Nanobody variants against a cyclophilin TM1367-like protein

The nanobody covered a surface of largely aromatic strand residues and proline-rich loops on its target, a cyclophilin TM1367-like domain-containing protein from Candidatus Verstraetearchaeota. All structures and binding outcomes described here came from computational prediction, and none was measured.

Target sequence: MPSSKESEIPILIEFESAKAEGVLSRILSPRTVESIVGALPFTSRTFLWKEEIYFETPVSAGPEKPRSTVTPGTLAYWPPSRAFCVFFGDSQPYSPVNVVGKLVSPLEAVRRVKRGEWVTVRMKC

Starting nanobody sequence: QVQLQESGGGLVQPGGSLRLSCAASGFTIGDYAMSWVRQAPGEGREWVSSIWPGDDTTYYADSVKGRFTIARDNVKNTLYLLMDSLKSDDTAVYYCARLRAPANGASWGQGTQVTVSS

Predicted starting complex, target first:
Amino acid sequence: MPSSKESEIPILIEFESAKAEGVLSRILSPRTVESIVGALPFTSRTFLWKEEIYFETPVSAGPEKPRSTVTPGTLAYWPPSRAFCVFFGDSQPYSPVNVVGKLVSPLEAVRRVKRGEWVTVRMKC
Amino acid sequence: QVQLQESGGGLVQPGGSLRLSCAASGFTIGDYAMSWVRQAPGEGREWVSSIWPGDDTTYYADSVKGRFTIARDNVKNTLYLLMDSLKSDDTAVYYCARLRAPANGASWGQGTQVTVSS
């Protein structure tokens, strides 16, 4: 049997100015997602450029089913800087990412986030 | 002071080959993820290839896989794109990019034109 465990893991992404809910999906990038889940909770510092939020993680993972096309609301991991990425507009990667999940909250929830905010990612209990 | 300057473009017939170069200054090219990105007339920028820091793992868009090779020379601080079996669909301006994030925040060169025409 392929799955005997929850394949989707609800998470909270808590910025200083906003809170967002997301879901990680083991189906998308199982090794990367497992590594992220094993590192929760973690706190990091937000970088922002247009419609892309990213922040470094304590996770060290290589490429996994890398994709160069994303949609608004995609959660991804980018191995070169060990970063968790939130895509909330029409921007597309210029380097492949491991897609790990999707925002559940509306995209508007993260539009107020500013560069340099602290962010905590945790499992939603 | 980060600067990227592409060169090596030109006019070539279908099936031909070119080597693009991207001379970098103001940073060490081996410390960053680097990409080639192209833009055809009237279209958005399209990711072509990446090389990652550390082990130099390489990645290619499906449209160029098997035909293009990305490489870097850390002594010359230069990124290359070796393009073989060129097709008319490869006609574009080719940009070198230093990446700090997957989609945005890149440093770009000015681009070099590649034209594939009979």

Residues were numbered sequentially along each chain, not by an antibody scheme. In the starting complex, the binder's CDR3 loop lay against the target's strands, CDR2 met the prolines, and framework residues gathered around target Tyr94. Every mutation was made in the binder, and each variant was compared with the best design so far.

Ser50Arg + Leu99Ile made predicted binding much weaker. In CDR2, Ser50 had grazed target Tyr94, Ser95 and Pro96, while Leu99 in CDR3 had rested on target Trp78, Tyr94 and Ser95. The variant could not be placed reliably. Crowding by arginine or the altered branching of isoleucine could each have been responsible.

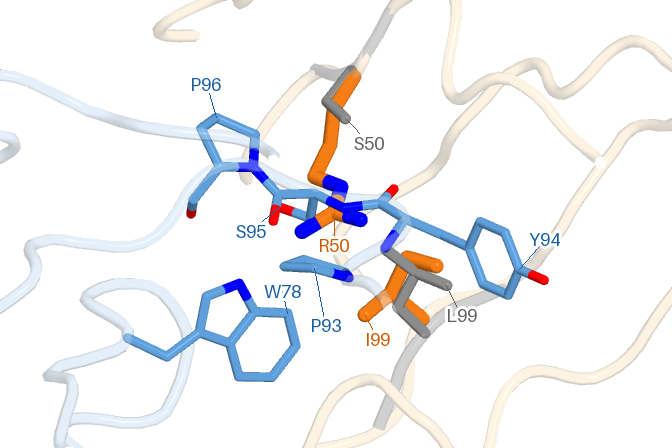
Ser50Arg + Leu99Ile overlaid on the earlier pose near target Trp78, Tyr94 and Pro96, with old side chains gray, new ones orange and target residues blue. In every panel, a dashed line is a polar contact in that particular model; the text follows the consensus of the predictions, so the two can differ.

Our model estimated that Arg100Glu greatly diminished binding. This CDR3 arginine had only brushed target Tyr54, Trp78 and Ser81, yet glutamate left the complex uncertain. Such light contacts did not explain the loss, although reversing the charge may have contributed.

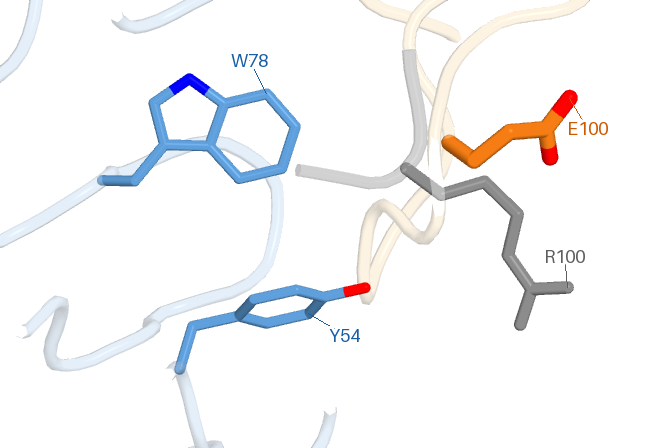
Arg100Glu beside target Tyr54 and Trp78.

Trp52Ile was read as a probable large loss in predicted affinity. The CDR2 tryptophan had lain against target Pro63, Pro79, Pro80 and Pro96 and hydrogen-bonded to target Ser95. Isoleucine gave no dependable binding mode. Aromatic faces stack well on proline rings, which a short, branched side chain probably could not reproduce.

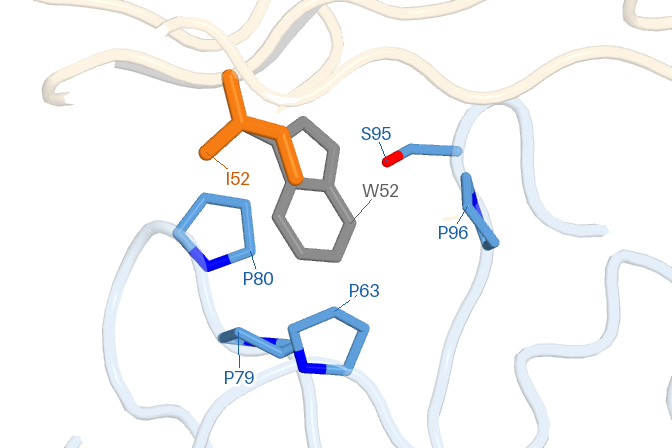
Trp52Ile overlaid on the earlier pose among target Pro63, Pro79, Pro80 and Pro96.

Leu99Gln worsened modelled binding sharply. Glutamine kept the contacts with target Trp78 and Tyr94 but lost the one with Ser95. A polar amide was probably a poor substitute for leucine against two aromatic rings, since shedding its water is costly without new hydrogen bonds.

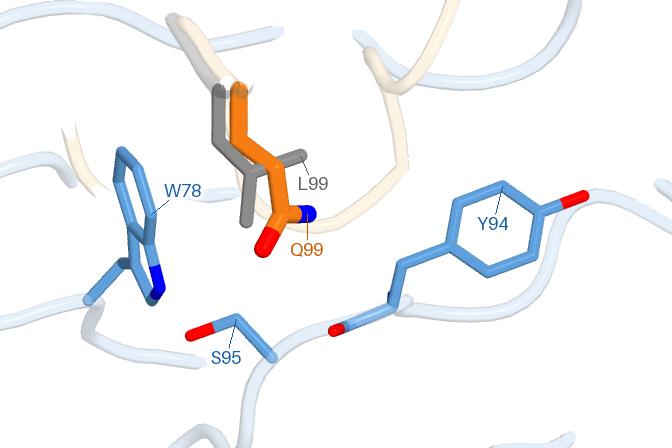
Leu99Gln with target Trp78, Tyr94 and Ser95.

When Gly105Lys was introduced, predicted binding was greatly weakened. The CDR3 glycine had made only marginal contact with target Trp49, and the lysine variant had no clear position on the target. A long, charged side chain may have been more than this part of the loop could accommodate.

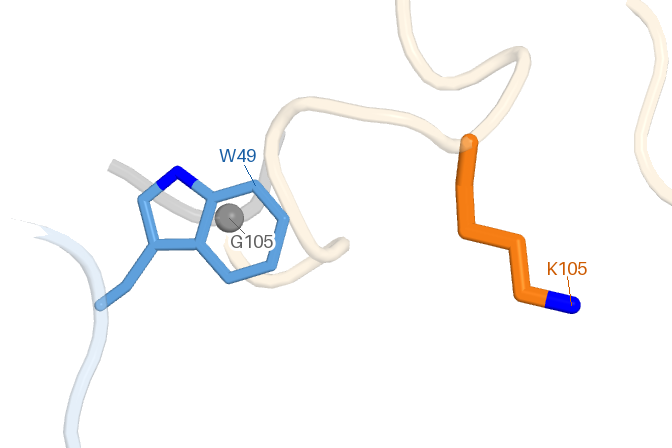
Gly105Lys overlaid on the earlier pose near target Trp49.

Pro102Leu made computed binding far weaker. This CDR3 proline had nestled against target Glu52, Trp78, Cys85, Phe87 and Val97, with a hydrogen bond joining its backbone to that of target Tyr94. Leucine yielded no trustworthy complex. The compact ring probably both fitted this mostly hydrophobic patch and held the loop in shape.

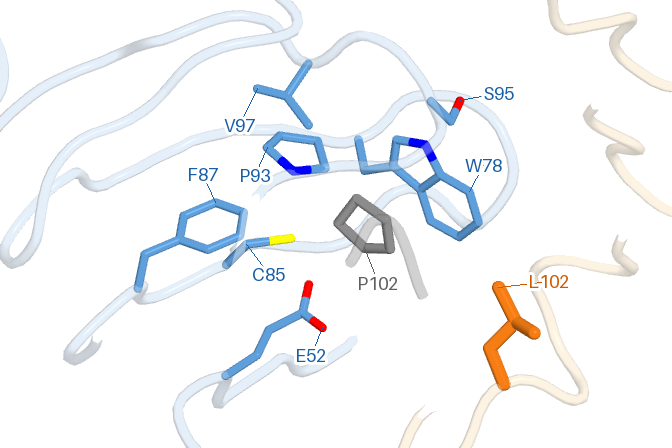
Pro102Leu overlaid on the earlier pose against target Trp78, Cys85, Phe87 and Val97.

The model estimated that Ala101Gly + Ala103Tyr severely reduced binding. In CDR3, Ala101 had touched target Tyr54, and the backbone of Ala103 had hydrogen-bonded to target Glu52. The variant's placement was uncertain. Glycine may have loosened the loop, or tyrosine may have been too bulky; the two effects could not be separated.

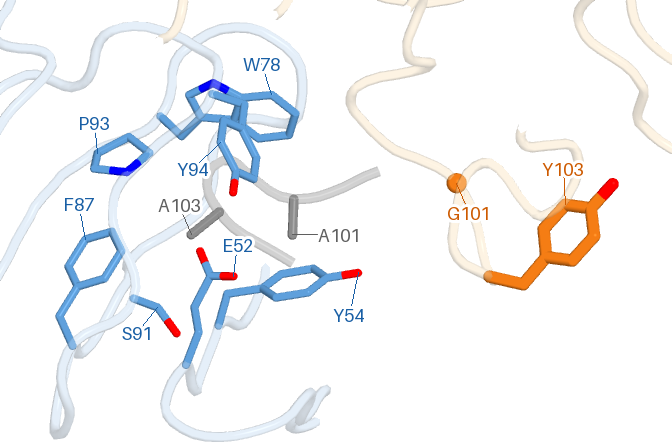
Ala101Gly + Ala103Tyr overlaid on the earlier pose near target Glu52, Tyr54 and Phe87.

For Ser50Leu, the prediction pointed to a large loss in affinity. Serine had sat just within reach of target Tyr94, Ser95 and Pro96, and leucine produced no reliable arrangement. This suggested that the light contact at binder position 50 did not mean there was room for a larger residue.

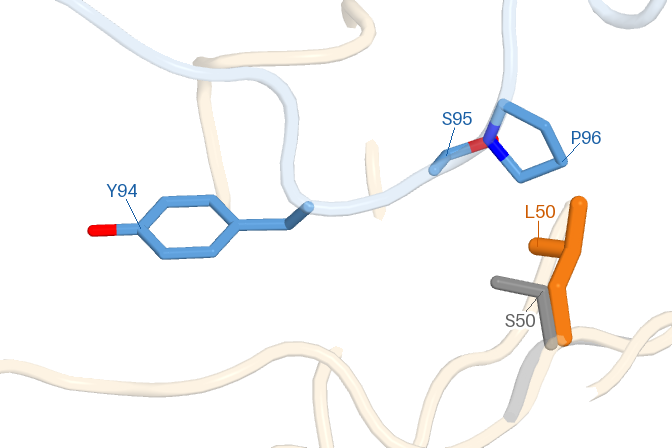
Ser50Leu beside target Tyr94, Ser95 and Pro96.

Ala101Ser improved modelled binding. Serine preserved the contact with target Tyr54 and added a hydrogen bond to target Glu52, although binder Pro102 no longer rested on that glutamate. A small hydroxyl probably gave the carboxylate a partner without crowding the loop. This variant became the best design so far.

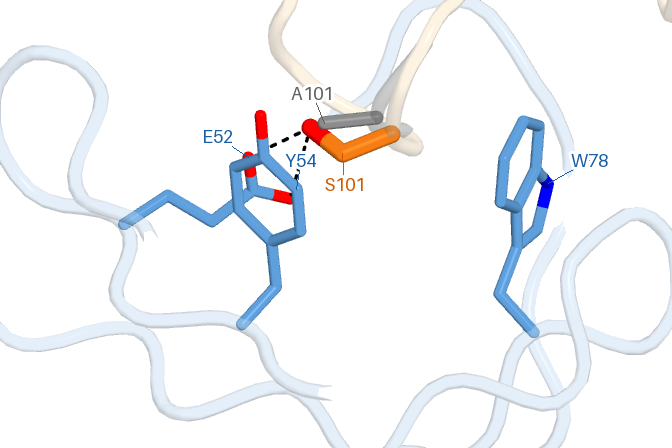
Ala101Ser with target Glu52, Tyr54 and Trp78.

When Ser101Trp + Asn104Met was introduced into that design, predicted binding fell steeply. Ser101 had bonded to target Glu52, while Asn104 in CDR3 had leaned on target Trp49 and hydrogen-bonded to target Tyr54. No credible complex remained. The bulk of tryptophan or the loss of either polar side chain could have accounted for this.

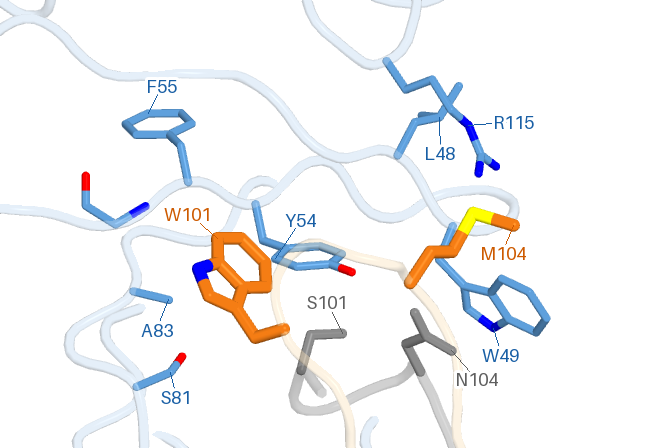
Ser101Trp + Asn104Met overlaid on the earlier pose near target Trp49, Tyr54 and Glu56.

Trp52Phe + Ala103Leu made predicted binding stronger. Phenylalanine stayed against the same target prolines but gave up the hydrogen bond to target Ser95. Leu103 retained alanine's backbone bonds to target Trp49 and Glu52 and its contact with Glu52, and newly reached target Phe87, Ser91, Gln92 and Pro93. Elsewhere, binder Trp47 gained contact with target Ser95 and binder Pro102 left target Pro93, while binder Ser50 and Asn104 lost hydrogen bonds to the target's Tyr94 backbone and Tyr54, respectively. Leucine's broader packing plausibly helped, but neither mutation was tested alone. Both were carried forward.

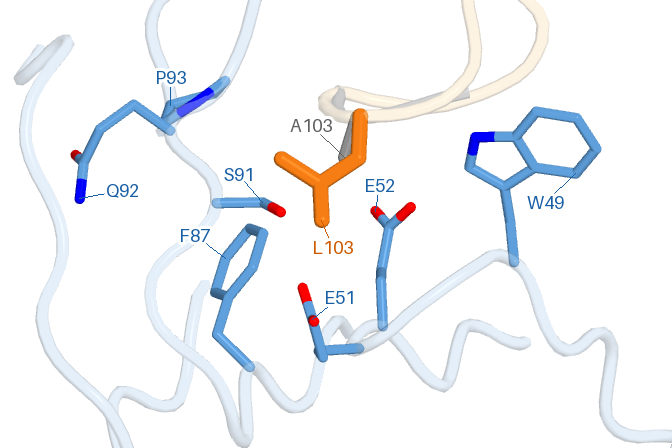
Ala103Leu among target Glu52, Phe87, Ser91, Gln92 and Pro93.

Our model estimated that Leu103Lys greatly diminished binding. Leucine had fitted between target Glu52, Phe87 and the loop from Ser91 to Pro93, whereas the lysine variant could not be positioned with confidence. Despite the nearby glutamate, this site appeared to prefer nonpolar packing to a positive charge.

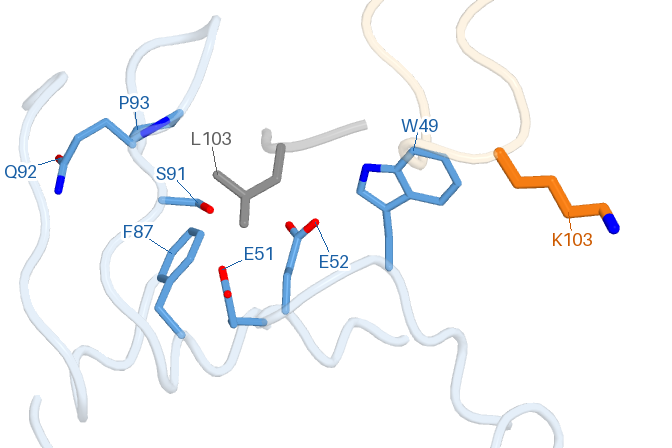
Leu103Lys overlaid on the earlier pose near target Glu52, Phe87 and Pro93.

Phe52Glu was read as a probable loss in predicted affinity. Glutamate kept contact with target Pro80 but lost Pro63, Pro79 and Pro96, and binder Trp47 no longer met target Ser95. A flexible, charged side chain was presumably ill suited to covering the proline cluster.

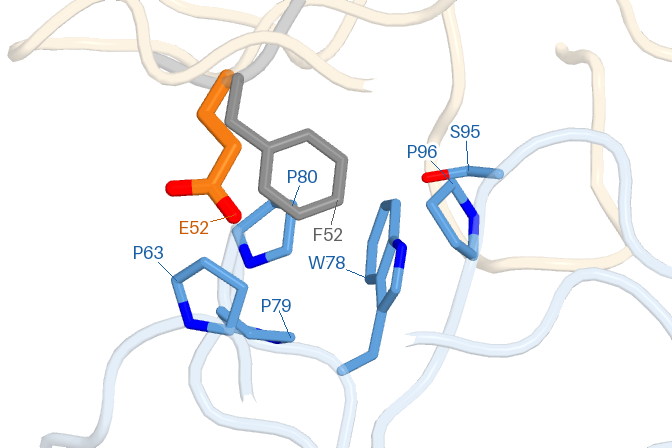
Phe52Glu with target Pro63, Pro79, Pro80 and Pro96.

Phe52Tyr left modelled binding about the same. Tyrosine hydrogen-bonded to target Trp78, Ser95 and the Pro96 backbone, and lay against target Pro79, Pro80, Ser95 and Pro96. However, it lost target Pro63, and binder Leu99 lost target Ser95. The new bonds may only have offset those losses and the cost of burying a hydroxyl. Phenylalanine was retained.

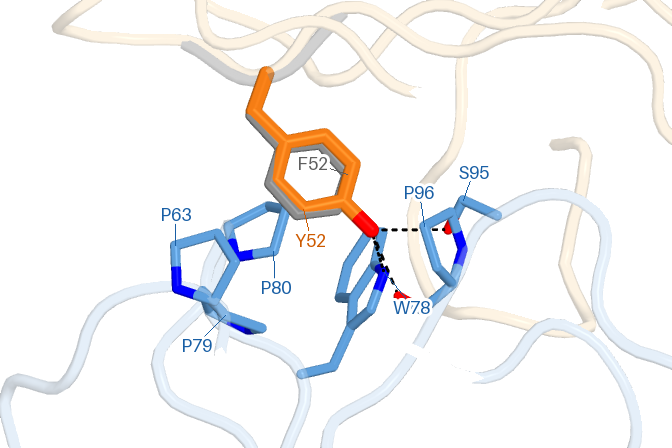
Phe52Tyr with target Pro63, Trp78, Ser95 and Pro96.

When Arg100Gly was introduced, predicted binding was severely weakened. The arginine's slight contacts with target Tyr54, Trp78 and Ser81 again failed to explain why the complex became uncertain. Since glycine added no negative charge, the arginine itself seemed to matter, perhaps by supporting the shape of CDR3.

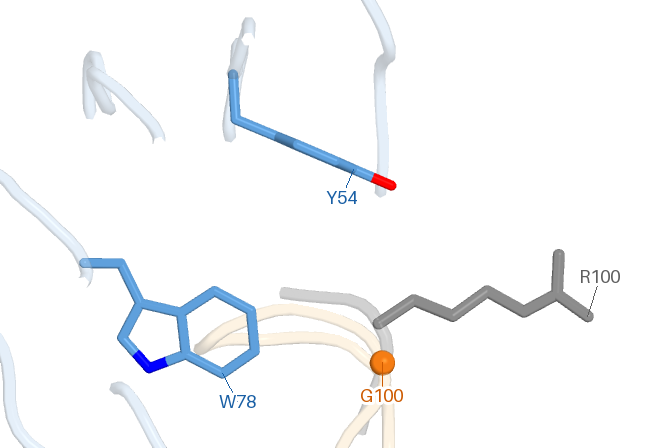
Arg100Gly beside target Tyr54 and Trp78.

Asn104Ile made computed binding weaker. Isoleucine stayed on target Trp49 and also reached target Tyr54, but the backbone of binder Leu103 lost its hydrogen bond to target Trp49. Branching close to the main chain may have shifted the loop, costing more than the extra contact returned.

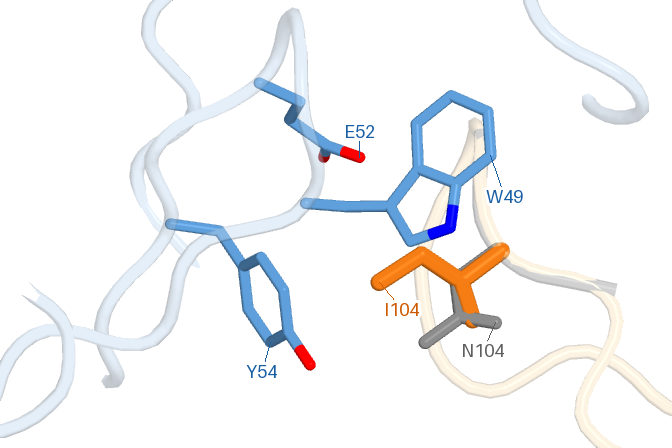
Asn104Ile with target Trp49, Glu52 and Tyr54.

The model estimated that Ser101Arg reduced binding by a wide margin. Serine had bonded to target Glu52 and touched target Tyr54, while arginine gave no convincing placement. Although arginine can pair with glutamate, it was probably too large for this position.

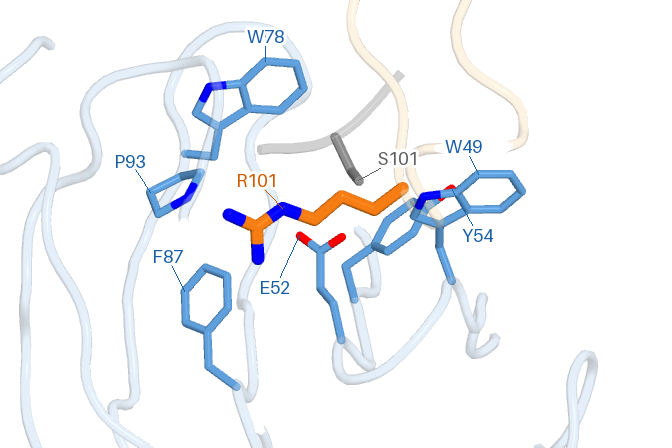
Ser101Arg overlaid on the earlier pose near target Glu52, Tyr54 and Trp78.

For Gly105Ala, the prediction pointed to a gain in affinity. Glycine had only skimmed target Tyr94 in the best design so far, and alanine settled against it. The methyl group probably filled a small gap and may also have stiffened CDR3. The mutation was kept.

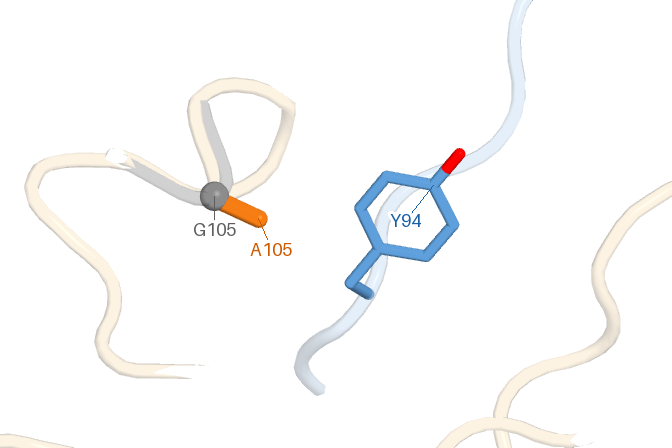
Gly105Ala beside target Tyr94.

The best design overall carried Trp52Phe + Ala101Ser + Ala103Leu + Gly105Ala. It ranked far above the starting nanobody in predicted binding, and its interface was modelled with confidence.

Final nanobody sequence: QVQLQESGGGLVQPGGSLRLSCAASGFTIGDYAMSWVRQAPGEGREWVSSIFPGDDTTYYADSVKGRFTIARDNVKNTLYLLMDSLKSDDTAVYYCARLRSPLNAASWGQGTQVTVSS

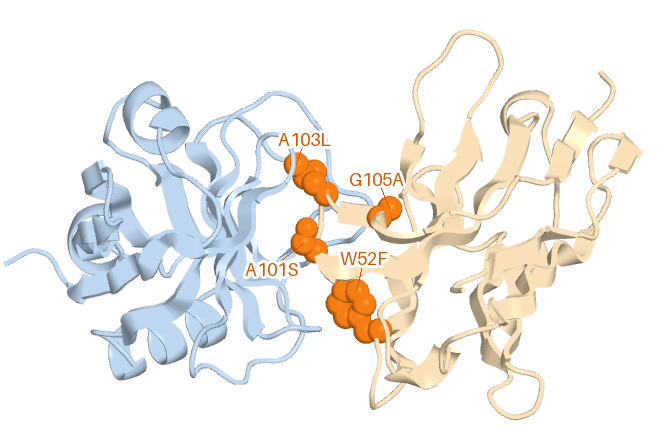
The final complex, with the target pale blue, the binder pale orange and side chains that differ from the start as orange spheres.

Taken together, the predictions favored a closely fitted CDR3. On the binder, this meant leucine at 99 against target Trp78 and Tyr94, proline at 102 on the hydrophobic strand residues, and a small hydrogen-bonding serine at 101 beside target Glu52. A nonpolar leucine at 103 suited the area around target Phe87, although it entered as part of a pair. Binder Arg100 and Asn104 were best left in place despite their modest contacts, and alanine was preferred at 105.

The target's prolines were best matched by an aromatic ring at binder position 52, with phenylalanine and tyrosine about equal. Binder Ala33, Pro53 and Tyr59 also met the prolines, and binder Ser35, Val37, Trp47 and Trp108 surrounded target Tyr94, but none of these was varied. The predictions disfavored bulky residues at binder positions 50 and 101, a polar amide at 99, nonaromatic residues at 52, isoleucine at 104, and lysine at 103 or 105.